The target is a DUF3617 domain-containing protein from Crenobacter.

Target sequence: MRALIPALFAAALAPAAYAAPTMQPGLWEITTEVTVPGHPGPIPPMRVEQCFTAEQLAKTEHPLPQMQGCTLDDSRRDGDITRWRMHCDNKQGRMSAQGEIRYGPNSYSGGASFTQTVDGKPMTLTHRYQAKRVGVCPKP

Starting nanobody, numbered sequentially along the chain: QVQLQESGGGLVQAGGSLRLSCAASGNIFILYYVGWYRQAPGKEREFVAAINKDGEATYADSVKGRFTISRDNAKNTVYLQMNSLKPEDTAVYYCASLRYPYWGQGTQVTVSS

Modelled complex:
Amino acid sequence: MRALIPALFAAALAPAAYAAPTMQPGLWEITTEVTVPGHPGPIPPMRVEQCFTAEQLAKTEHPLPQMQGCTLDDSRRDGDITRWRMHCDNKQGRMSAQGEIRYGPNSYSGGASFTQTVDGKPMTLTHRYQAKRVGVCPKP
Amino acid sequence: QVQLQESGGGLVQAGGSLRLSCAASGNIFILYYVGWYRQAPGKEREFVAAINKDGEATYADSVKGRFTISRDNAKNTVYLQMNSLKPEDTAVYYCASLRYPYWGQGTQVTVSS
């Protein structure tokens, strides 16, 4: 008389591994607020719509500033947050920039600072970003 | 290659007017968010005015009511209309992209008393 003990396979339900946060493709509305030194009042925000295709997002993990004469010095991802640093050298002179952005599938938020030396003194321009996915990309 | 070019500076009597232009070449989106700054001799650059792509503007208190910032998207150009000019408005005037921080090379404005 042999009692077969059914092996309880605890199927470890692998937790649905939350894929590293990435932007979903689509039409995004991006709001940029700019803070400038020496201005006490608000500067009206800029709102733009931008299409991000799956192909574009596959080539980069996240949108970065597209500026001529720039080199990405560092880009590090910690969970949903990407931190980056770059420097630029062009006809306007030298600029350093850094940013920190929290990415999600349907939104991102964060900021960047851009520092130039103007007349021997640092001048820093600060951006704050808020973006949300608002639909599908328009057809050409 | 993206470049900003100011024009329209010059010598004017107090109470006079000038219109500055900021034209962009290359990427037309550089003018989506534009600021005008000025720098008098021995002073730091100071904010004058800004305009977004929808034509919403803000001004420094020192120029409000006298200066008007505007845009012509078809010409890829931003303007600064300067009226009731004062000697203290004497400076080099710079346009700058605030979306992609690029500076123009500046244009001199001199207001004689």
């Amino acid at each position: 008389m042999r009692a077969l003990i059914p092996a309880l396979f605890a199927a470890a339900l692998a937790p649905a591994a939350y894929a590293a946060p990435t932007m979903q493709p689509g039409l995004w509305e991006i709001t940029t607020e700019v803070t400038v030194p020496g201005h006490p009042g608000p500067i009206p925000p800029m709102r733009v719509e931008q299409c991000f295709t799956a192909e574009q997002l596959a080539k980069t993990e996240h949108p970065l500033p597209q500026m001529q004469g720039c080199t990405l010095d560092d880009s590090r991802r910690d969970g949903d947050i990407t931190r980056w640093r770059m420097h630029c050298d062009n006809k306007q002179g030298r600029m350093s920039a850094q940013g920190e952005i929290r990415y999600g599938p349907n939104s991102y938020s964060g900021g960047a600072s851009f520092t130039q030396t103007v007349d021997g003194k640092p001048m820093t321009l600060t951006h704050r970003y808020q973006a949300k996915r608002v639909g599908v990309c328009p057809k050409p | 290659q993206v470049q900003l070019q100011e024009s329209g500076g010059g010598l004017v009597q107090a109470g006079g007017s000038l219109r500055l232009s900021c034209a962009a070449s290359g990427n037309i989106f550089i003018l989506y968010y534009v600021g005008w700054y000025r720098q008098a001799p021995g002073k730091e650059r100071e904010f004058v005015a800004a305009i977004n792509k929808d034509g919403e503007a803000t001004y420094a208190d020192s120029v409000k009511g006298r200066f008007t910032i505007s845009r012509d998207n078809a010409k890829n150009t931003v303007y600064l209309q300067m009226n009731s000019l004062k000697p203290e408005d004497t400076a080099v005037y710079y346009c700058a992209s605030l979306r992609y921080p690029y500076w123009g090379q500046g244009t001199q404005v001199t207001v004689s008393s």

Every structure and change in binding described here is a computed prediction, and none has been observed in an experiment.

The first mutant is Y33F+N52D. In the binder's CDR1, Y33 lies against target V34, I43 and M46 and hydrogen-bonds to the backbone of I43 and P44, while N52 in CDR2 bonds to the backbone of target P45. The mutant ranks far worse than the starting design, which remains the incumbent, and it has no reliable bound position. Phenylalanine lacks tyrosine's hydroxyl, and aspartate replaces a hydrogen-bond donor with a negative charge that backbone carbonyls would repel. Either could be responsible.

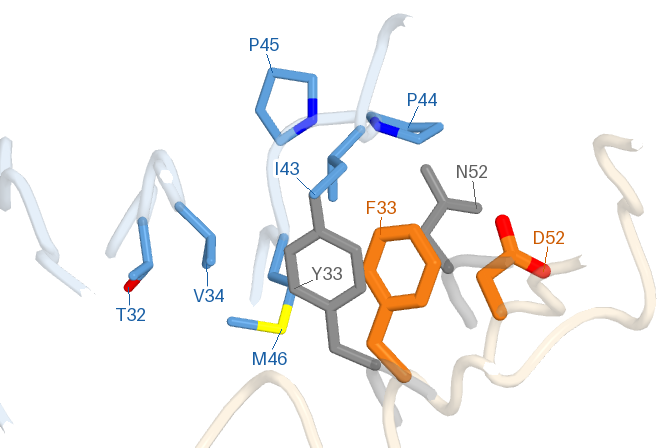
Y33F+N52D near target I43, P44 and P45, with old side chains in gray, new ones in orange and target residues in blue. These views use one predicted model apiece and draw its polar contacts as dashes; the text counts only contacts that most of the models share.

Y33H+E56D changes the same tyrosine and shortens E56, a CDR2 residue resting on target P44. The ranking is about the same, so the incumbent stays. H33 keeps the contacts with target V34, I43 and M46 and the bond to P44, though not the bond to I43. D56 still touches P44, and binder T58 gains a bond to target H39. Position 33 apparently can do without tyrosine.

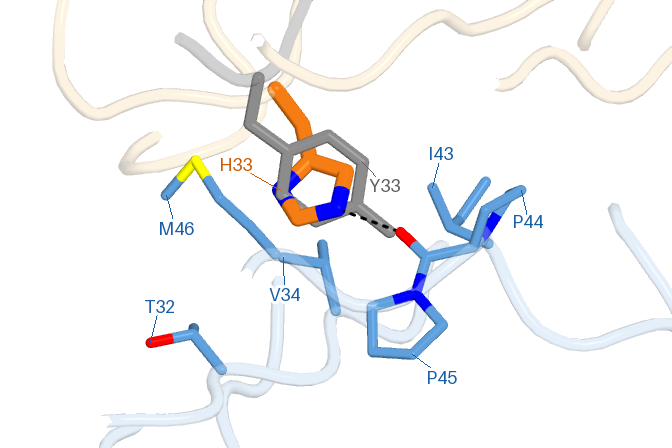
Y33H beside target V34, I43, P44 and M46.

L98T+Y102V moves to CDR3. L98 sits against target V34 and L125, with its backbone bonded to H127, and Y102 touches target M67 and Q92 and bonds to the backbone of Q68. The pair is expected to hurt badly, and no dependable complex emerges. Both replacements are smaller and branch close to the backbone, so they may fail to reach the surfaces their predecessors covered.

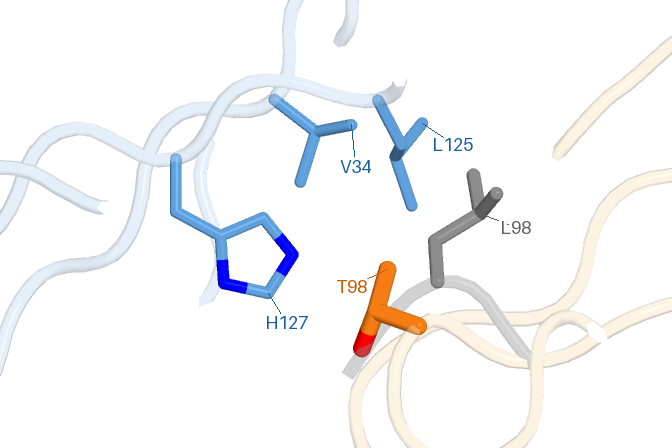
L98T laid onto the incumbent's pose, with target V34, L125 and H127.

Y100R+P101R puts arginines in the middle of CDR3, where Y100 touches target M67 and P101 nestles against target M95, F114 and L125. This ranks far worse, with its placement on the target left uncertain. The old partners are all hydrophobic, and burying positive charge among them is probably costly. Losing proline may also loosen the loop.

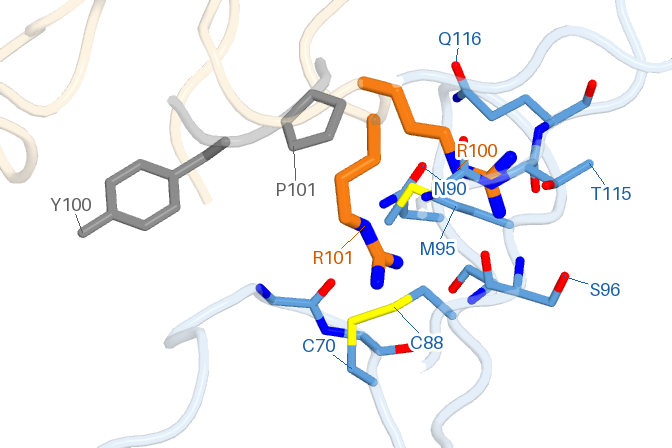
Y100R+P101R laid onto the incumbent's pose, near target N90, M95, F114 and Q116.

L98V+Y102K revisits the leucine on target V34 and L125 and the tyrosine on target M67 and Q92. A large loss of binding is predicted, again without a credible pose. Valine is hydrophobic but shorter than leucine, so greasiness alone may not suffice at 98. The lysine, which exchanges a ring for a flexible charged chain, could equally be the cause.

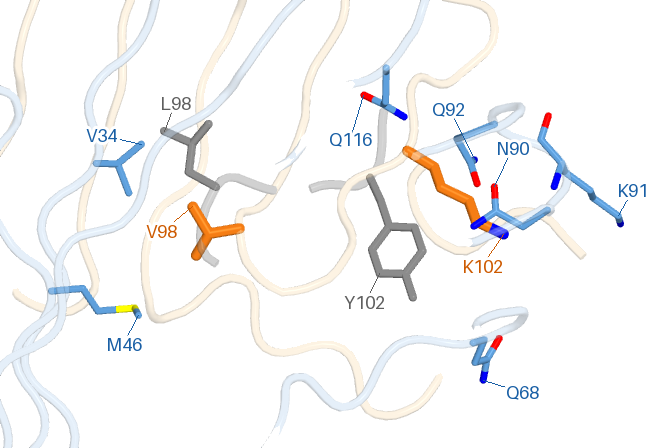
L98V+Y102K laid onto the incumbent's pose, near target V34, Q68 and Q92.

T58F enlarges a CDR2 residue that lies against the target loop at I43 and P44. It ranks worse. F58 keeps those neighbors and adds target H39, and binder Y100 picks up target Q66. However, binder Q39 loses its hydrogen bond to target D119, and binder E44 its salt bridge to target K121. The bulky ring may nudge the nanobody enough to disturb these framework contacts.

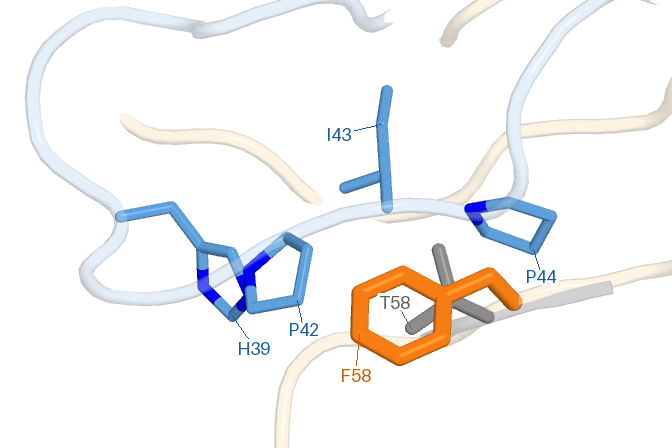
T58F beside target H39, I43 and P44.

K53N edits another CDR2 residue, a lysine that bonds to the backbone of target R47 and touches V48. This edit is expected to help, and the mutant becomes the incumbent. N53 preserves the backbone bond and gives up the V48 contact. The likely benefit is that a short, neutral side chain makes the same bond without holding a positive charge near the target's arginine.

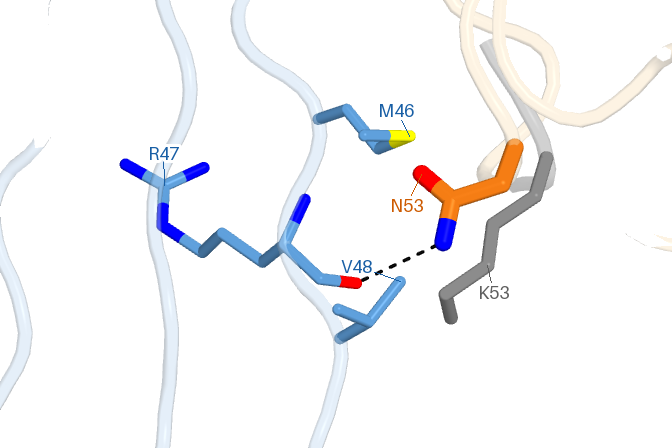
K53N beside target M46, R47 and V48.

Y32L+Y100V replaces Y32 in CDR1, which covers target M46 and V48, and Y100, which in the incumbent touches target P65 and M67. No real change in binding is expected, and the edits are not kept. L32 retains only M46 and V100 only M67. Meanwhile binder T58 bonds to target H39, and binder L98 reaches target V36. Smaller hydrophobic residues seem adequate at both sites, unless the gains elsewhere mask a loss.

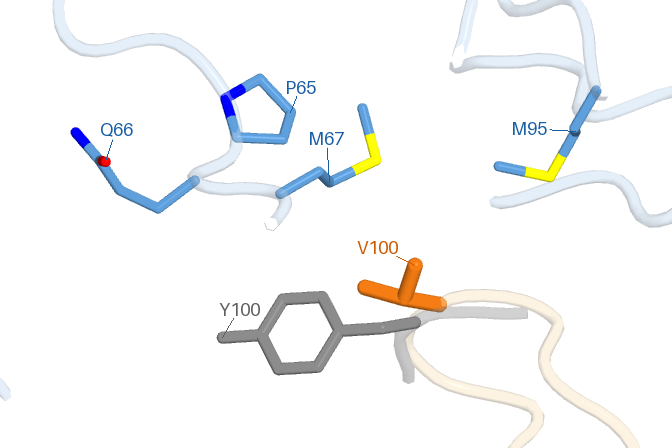
Y100V near target P65, Q66 and M67.

L31R alters a CDR1 leucine that has no consistent contact with the target. The mutant ranks worse than the incumbent. R31 hydrogen-bonds to target Q50, and binder N53, L98 and Y102 gain contacts with target M46, V36 and N90, respectively. A salt bridge that the incumbent makes between binder R45 and target D119 disappears. These changes do not clearly explain the result, but they show that added contacts need not improve a design.

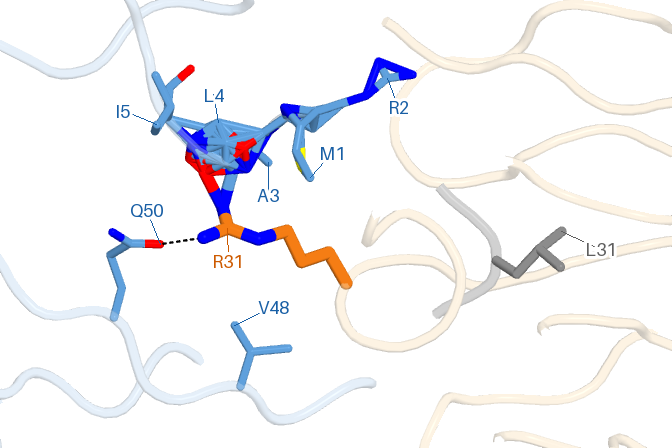
L31R near target V48 and Q50, with the old binder laid onto the new pose.

In Y33N+N53R, the tyrosine being replaced touches target V34, I43, P44 and M46 and bonds to the loop backbone, and the asparagine bonds to the backbone of target R47. The combination is expected to hurt. N33 touches only M46, while R53 keeps the backbone bond and binder F47 gains contact with target I43. A small polar residue probably leaves the hydrophobic patch poorly covered, and arginine brings positive charge back beside target R47. Their shares of the loss cannot be separated.

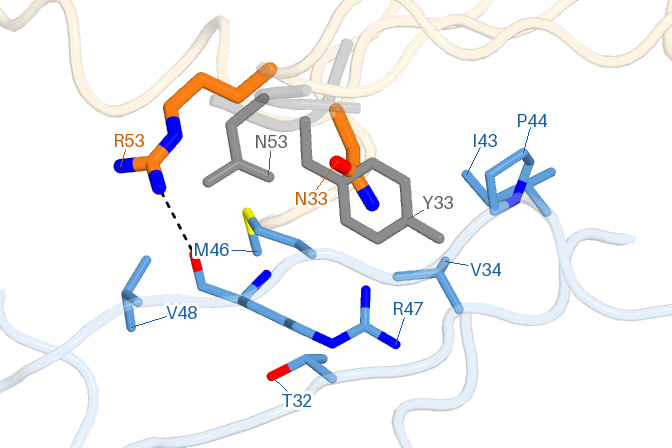
Y33N+N53R near target V34, I43, M46 and R47.

Y33L+N52D tries leucine in place of the tyrosine on target V34, I43, P44 and M46, along with aspartate for the asparagine bonded to target P45. It ranks far worse, and no trustworthy binding arrangement is found. Both mutants carrying N52D have now behaved this way, which casts suspicion on the aspartate, although each also changes Y33.

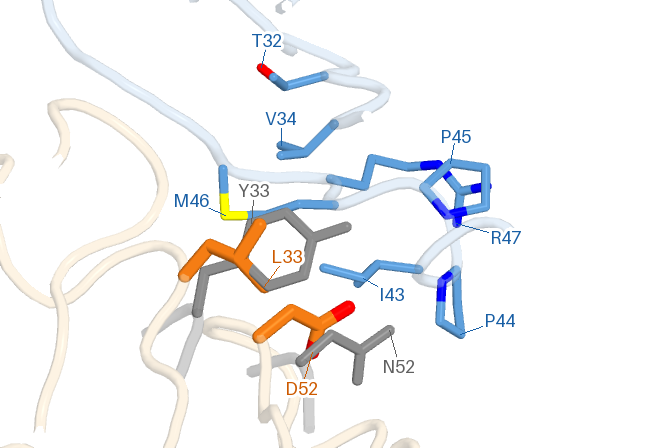
Y33L+N52D near target V34, I43, P45 and M46.

P101F+Y102F places phenylalanines side by side in CDR3. P101 rests on target M95, F114 and L125, and Y102 at this stage touches only target Q92. The mutant ranks better and takes over as the incumbent. F101 spreads across target F114, Q116, M123, T124 and L125, and its backbone hydrogen-bonds to Q116. F102 merely grazes target M67, N90 and Q116. Among other shifts, binder Y37 bonds to the backbone of target P37, and binder R45 trades its salt bridge with target D119 for contact with M123. F101 is the likelier source of the gain, since its ring covers more of the largely hydrophobic strand surface and, unlike proline, it has a backbone NH to donate. The edits are not tested separately, however.

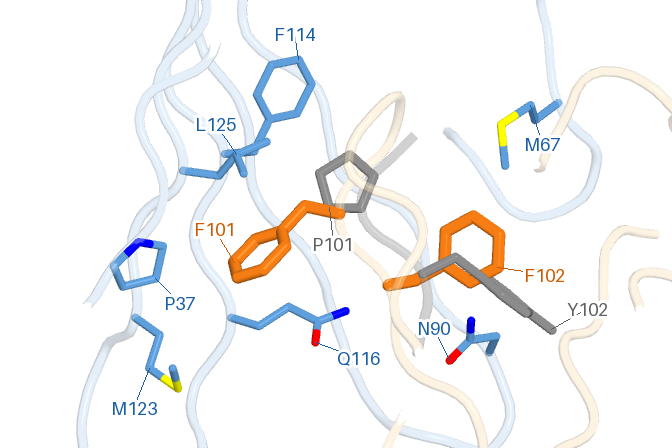
P101F+Y102F among target M67, F114, Q116, M123 and L125.

Y59D+L98A+F101D changes Y59 in CDR2, which only brushes target H39, together with L98, now against target V36 and L125, and the newly installed F101 on the patch around target F114. The mutant is expected to hurt severely and has no convincing pose. Alanine removes most of leucine's side chain, and aspartate at 101 brings charge to a nonpolar surface. Those changes seem likelier culprits than the peripheral Y59D.

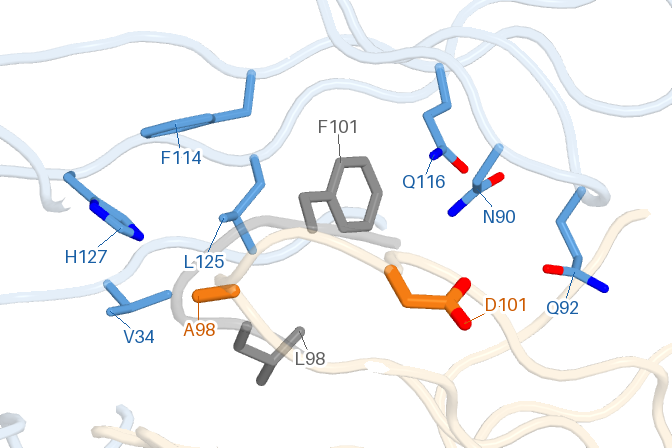
L98A+F101D laid onto the incumbent's pose, near target F114, Q116, L125 and H127.

R99G+Y100R+F102P also reworks CDR3, where R99 leans on target M46, Y100 lies on target M67, and F102 makes only glancing contacts. Its ranking is far worse, and where it would bind is unresolved. Glycine adds flexibility and proline restricts the backbone, so the loop may lose its shape. Y100R also appeared in an earlier mutant that fared this poorly, and its charge may be unwelcome beside target M67.

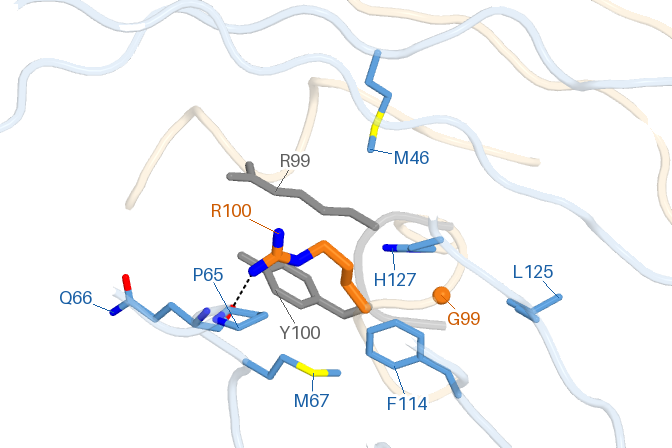
R99G+Y100R near target M46, P65 and M67.

N52W+F102H replaces the asparagine bonded to the backbone of target P45 and the phenylalanine that skims target M67, N90 and Q116. The result ranks worse, and the nanobody shifts on the target. W52 lies against target P44 without the bond to P45, and H102 touches target Q92. Binder F47 and R99 find new contacts, but binder Y33 loses its bond to target P44 and its contact with M46. Tryptophan may be too large to sit so close to this loop, though the histidine could contribute too.

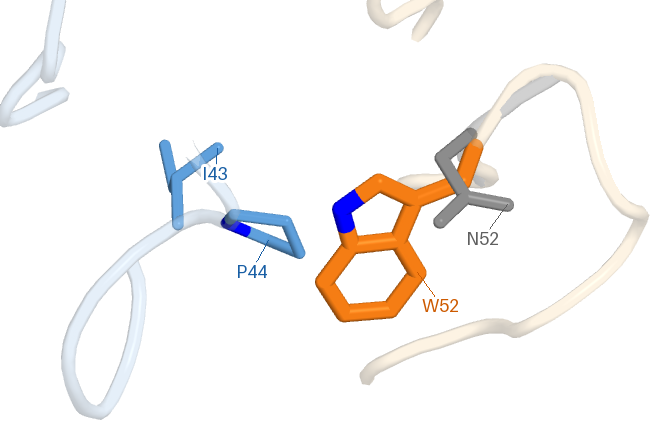
N52W beside target I43 and P44, with the old binder laid onto the new pose.

Y33L+R99T+F102Y edits the tyrosine that covers target V34 and I43 through M46 and bonds to P44, the arginine on target M46, and the loosely engaged F102. Together they are expected to help, and this mutant becomes the incumbent. L33 contacts target V34, I43 and M46 without any hydrogen bond. T99 keeps target M46 and adds P15, and the restored Y102 returns to target Q92. Binder T58 bonds to target H39, and binder F101 exchanges target T124 for M95. Hydrophobic coverage may be enough at 33, and removing the charge at 99 may suit the nonpolar surroundings, but no single edit can claim the gain. Leucine's acceptability here also strengthens the case against N52D.

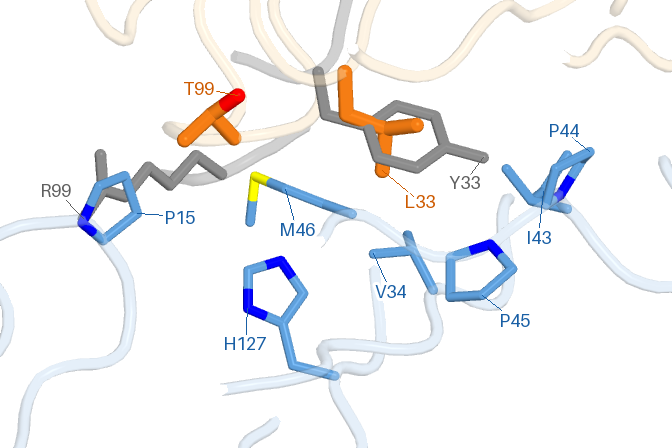
Y33L+R99T near target P15, V34, I43 and M46.

That mutant is the best design overall. It carries Y33L+K53N+R99T+P101F relative to the start, ranks far better than the starting nanobody, and has a confidently predicted interface.

Final sequence: QVQLQESGGGLVQAGGSLRLSCAASGNIFILYLVGWYRQAPGKEREFVAAINNDGEATYADSVKGRFTISRDNAKNTVYLQMNSLKPEDTAVYYCASLTYFYWGQGTQVTVSS

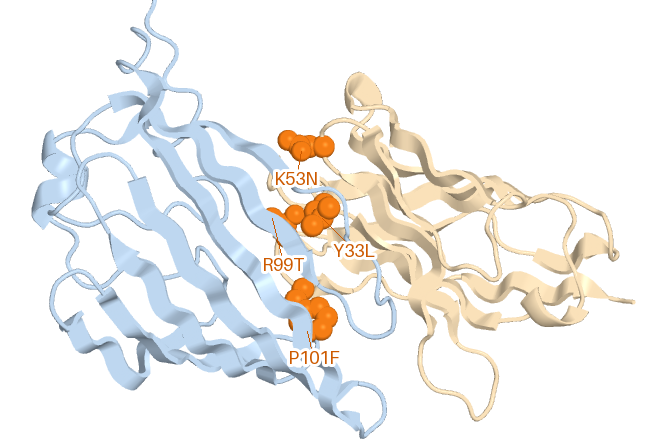
The whole final complex, with the target in pale blue, the binder in pale orange and side chains that differ from the start as orange spheres.

The predictions favor a binder that covers the target's hydrophobic surfaces and hydrogen-bonds to the exposed backbone beside them. In CDR3, they favor phenylalanine at 101 against target M95, F114, M123 and L125, and leucine at 98 against target V36 and L125. Every mutant that shortens L98 or puts a charge at 100 or 101 ranks far worse, though always alongside other edits. Threonine suits 99, tyrosine or valine is accepted at 100, and tyrosine or phenylalanine at 102.

At binder position 33, the favored side chain is large enough to cover target V34, I43 and M46, as leucine, tyrosine and histidine are. Neutral asparagines at 52 and 53 suit the backbone of target P45 and R47, and K53N is the only edit that helps in isolation. The binder's framework also takes part, with F47 against target V36 and I43, W103 against V118 and M123, and Q39 and E44 paired with target D119 and K121. The predictions argue against arginine at 31 and phenylalanine at 58 and, less directly, against asparagine at 33, aspartate or tryptophan at 52, and positive charge at 53.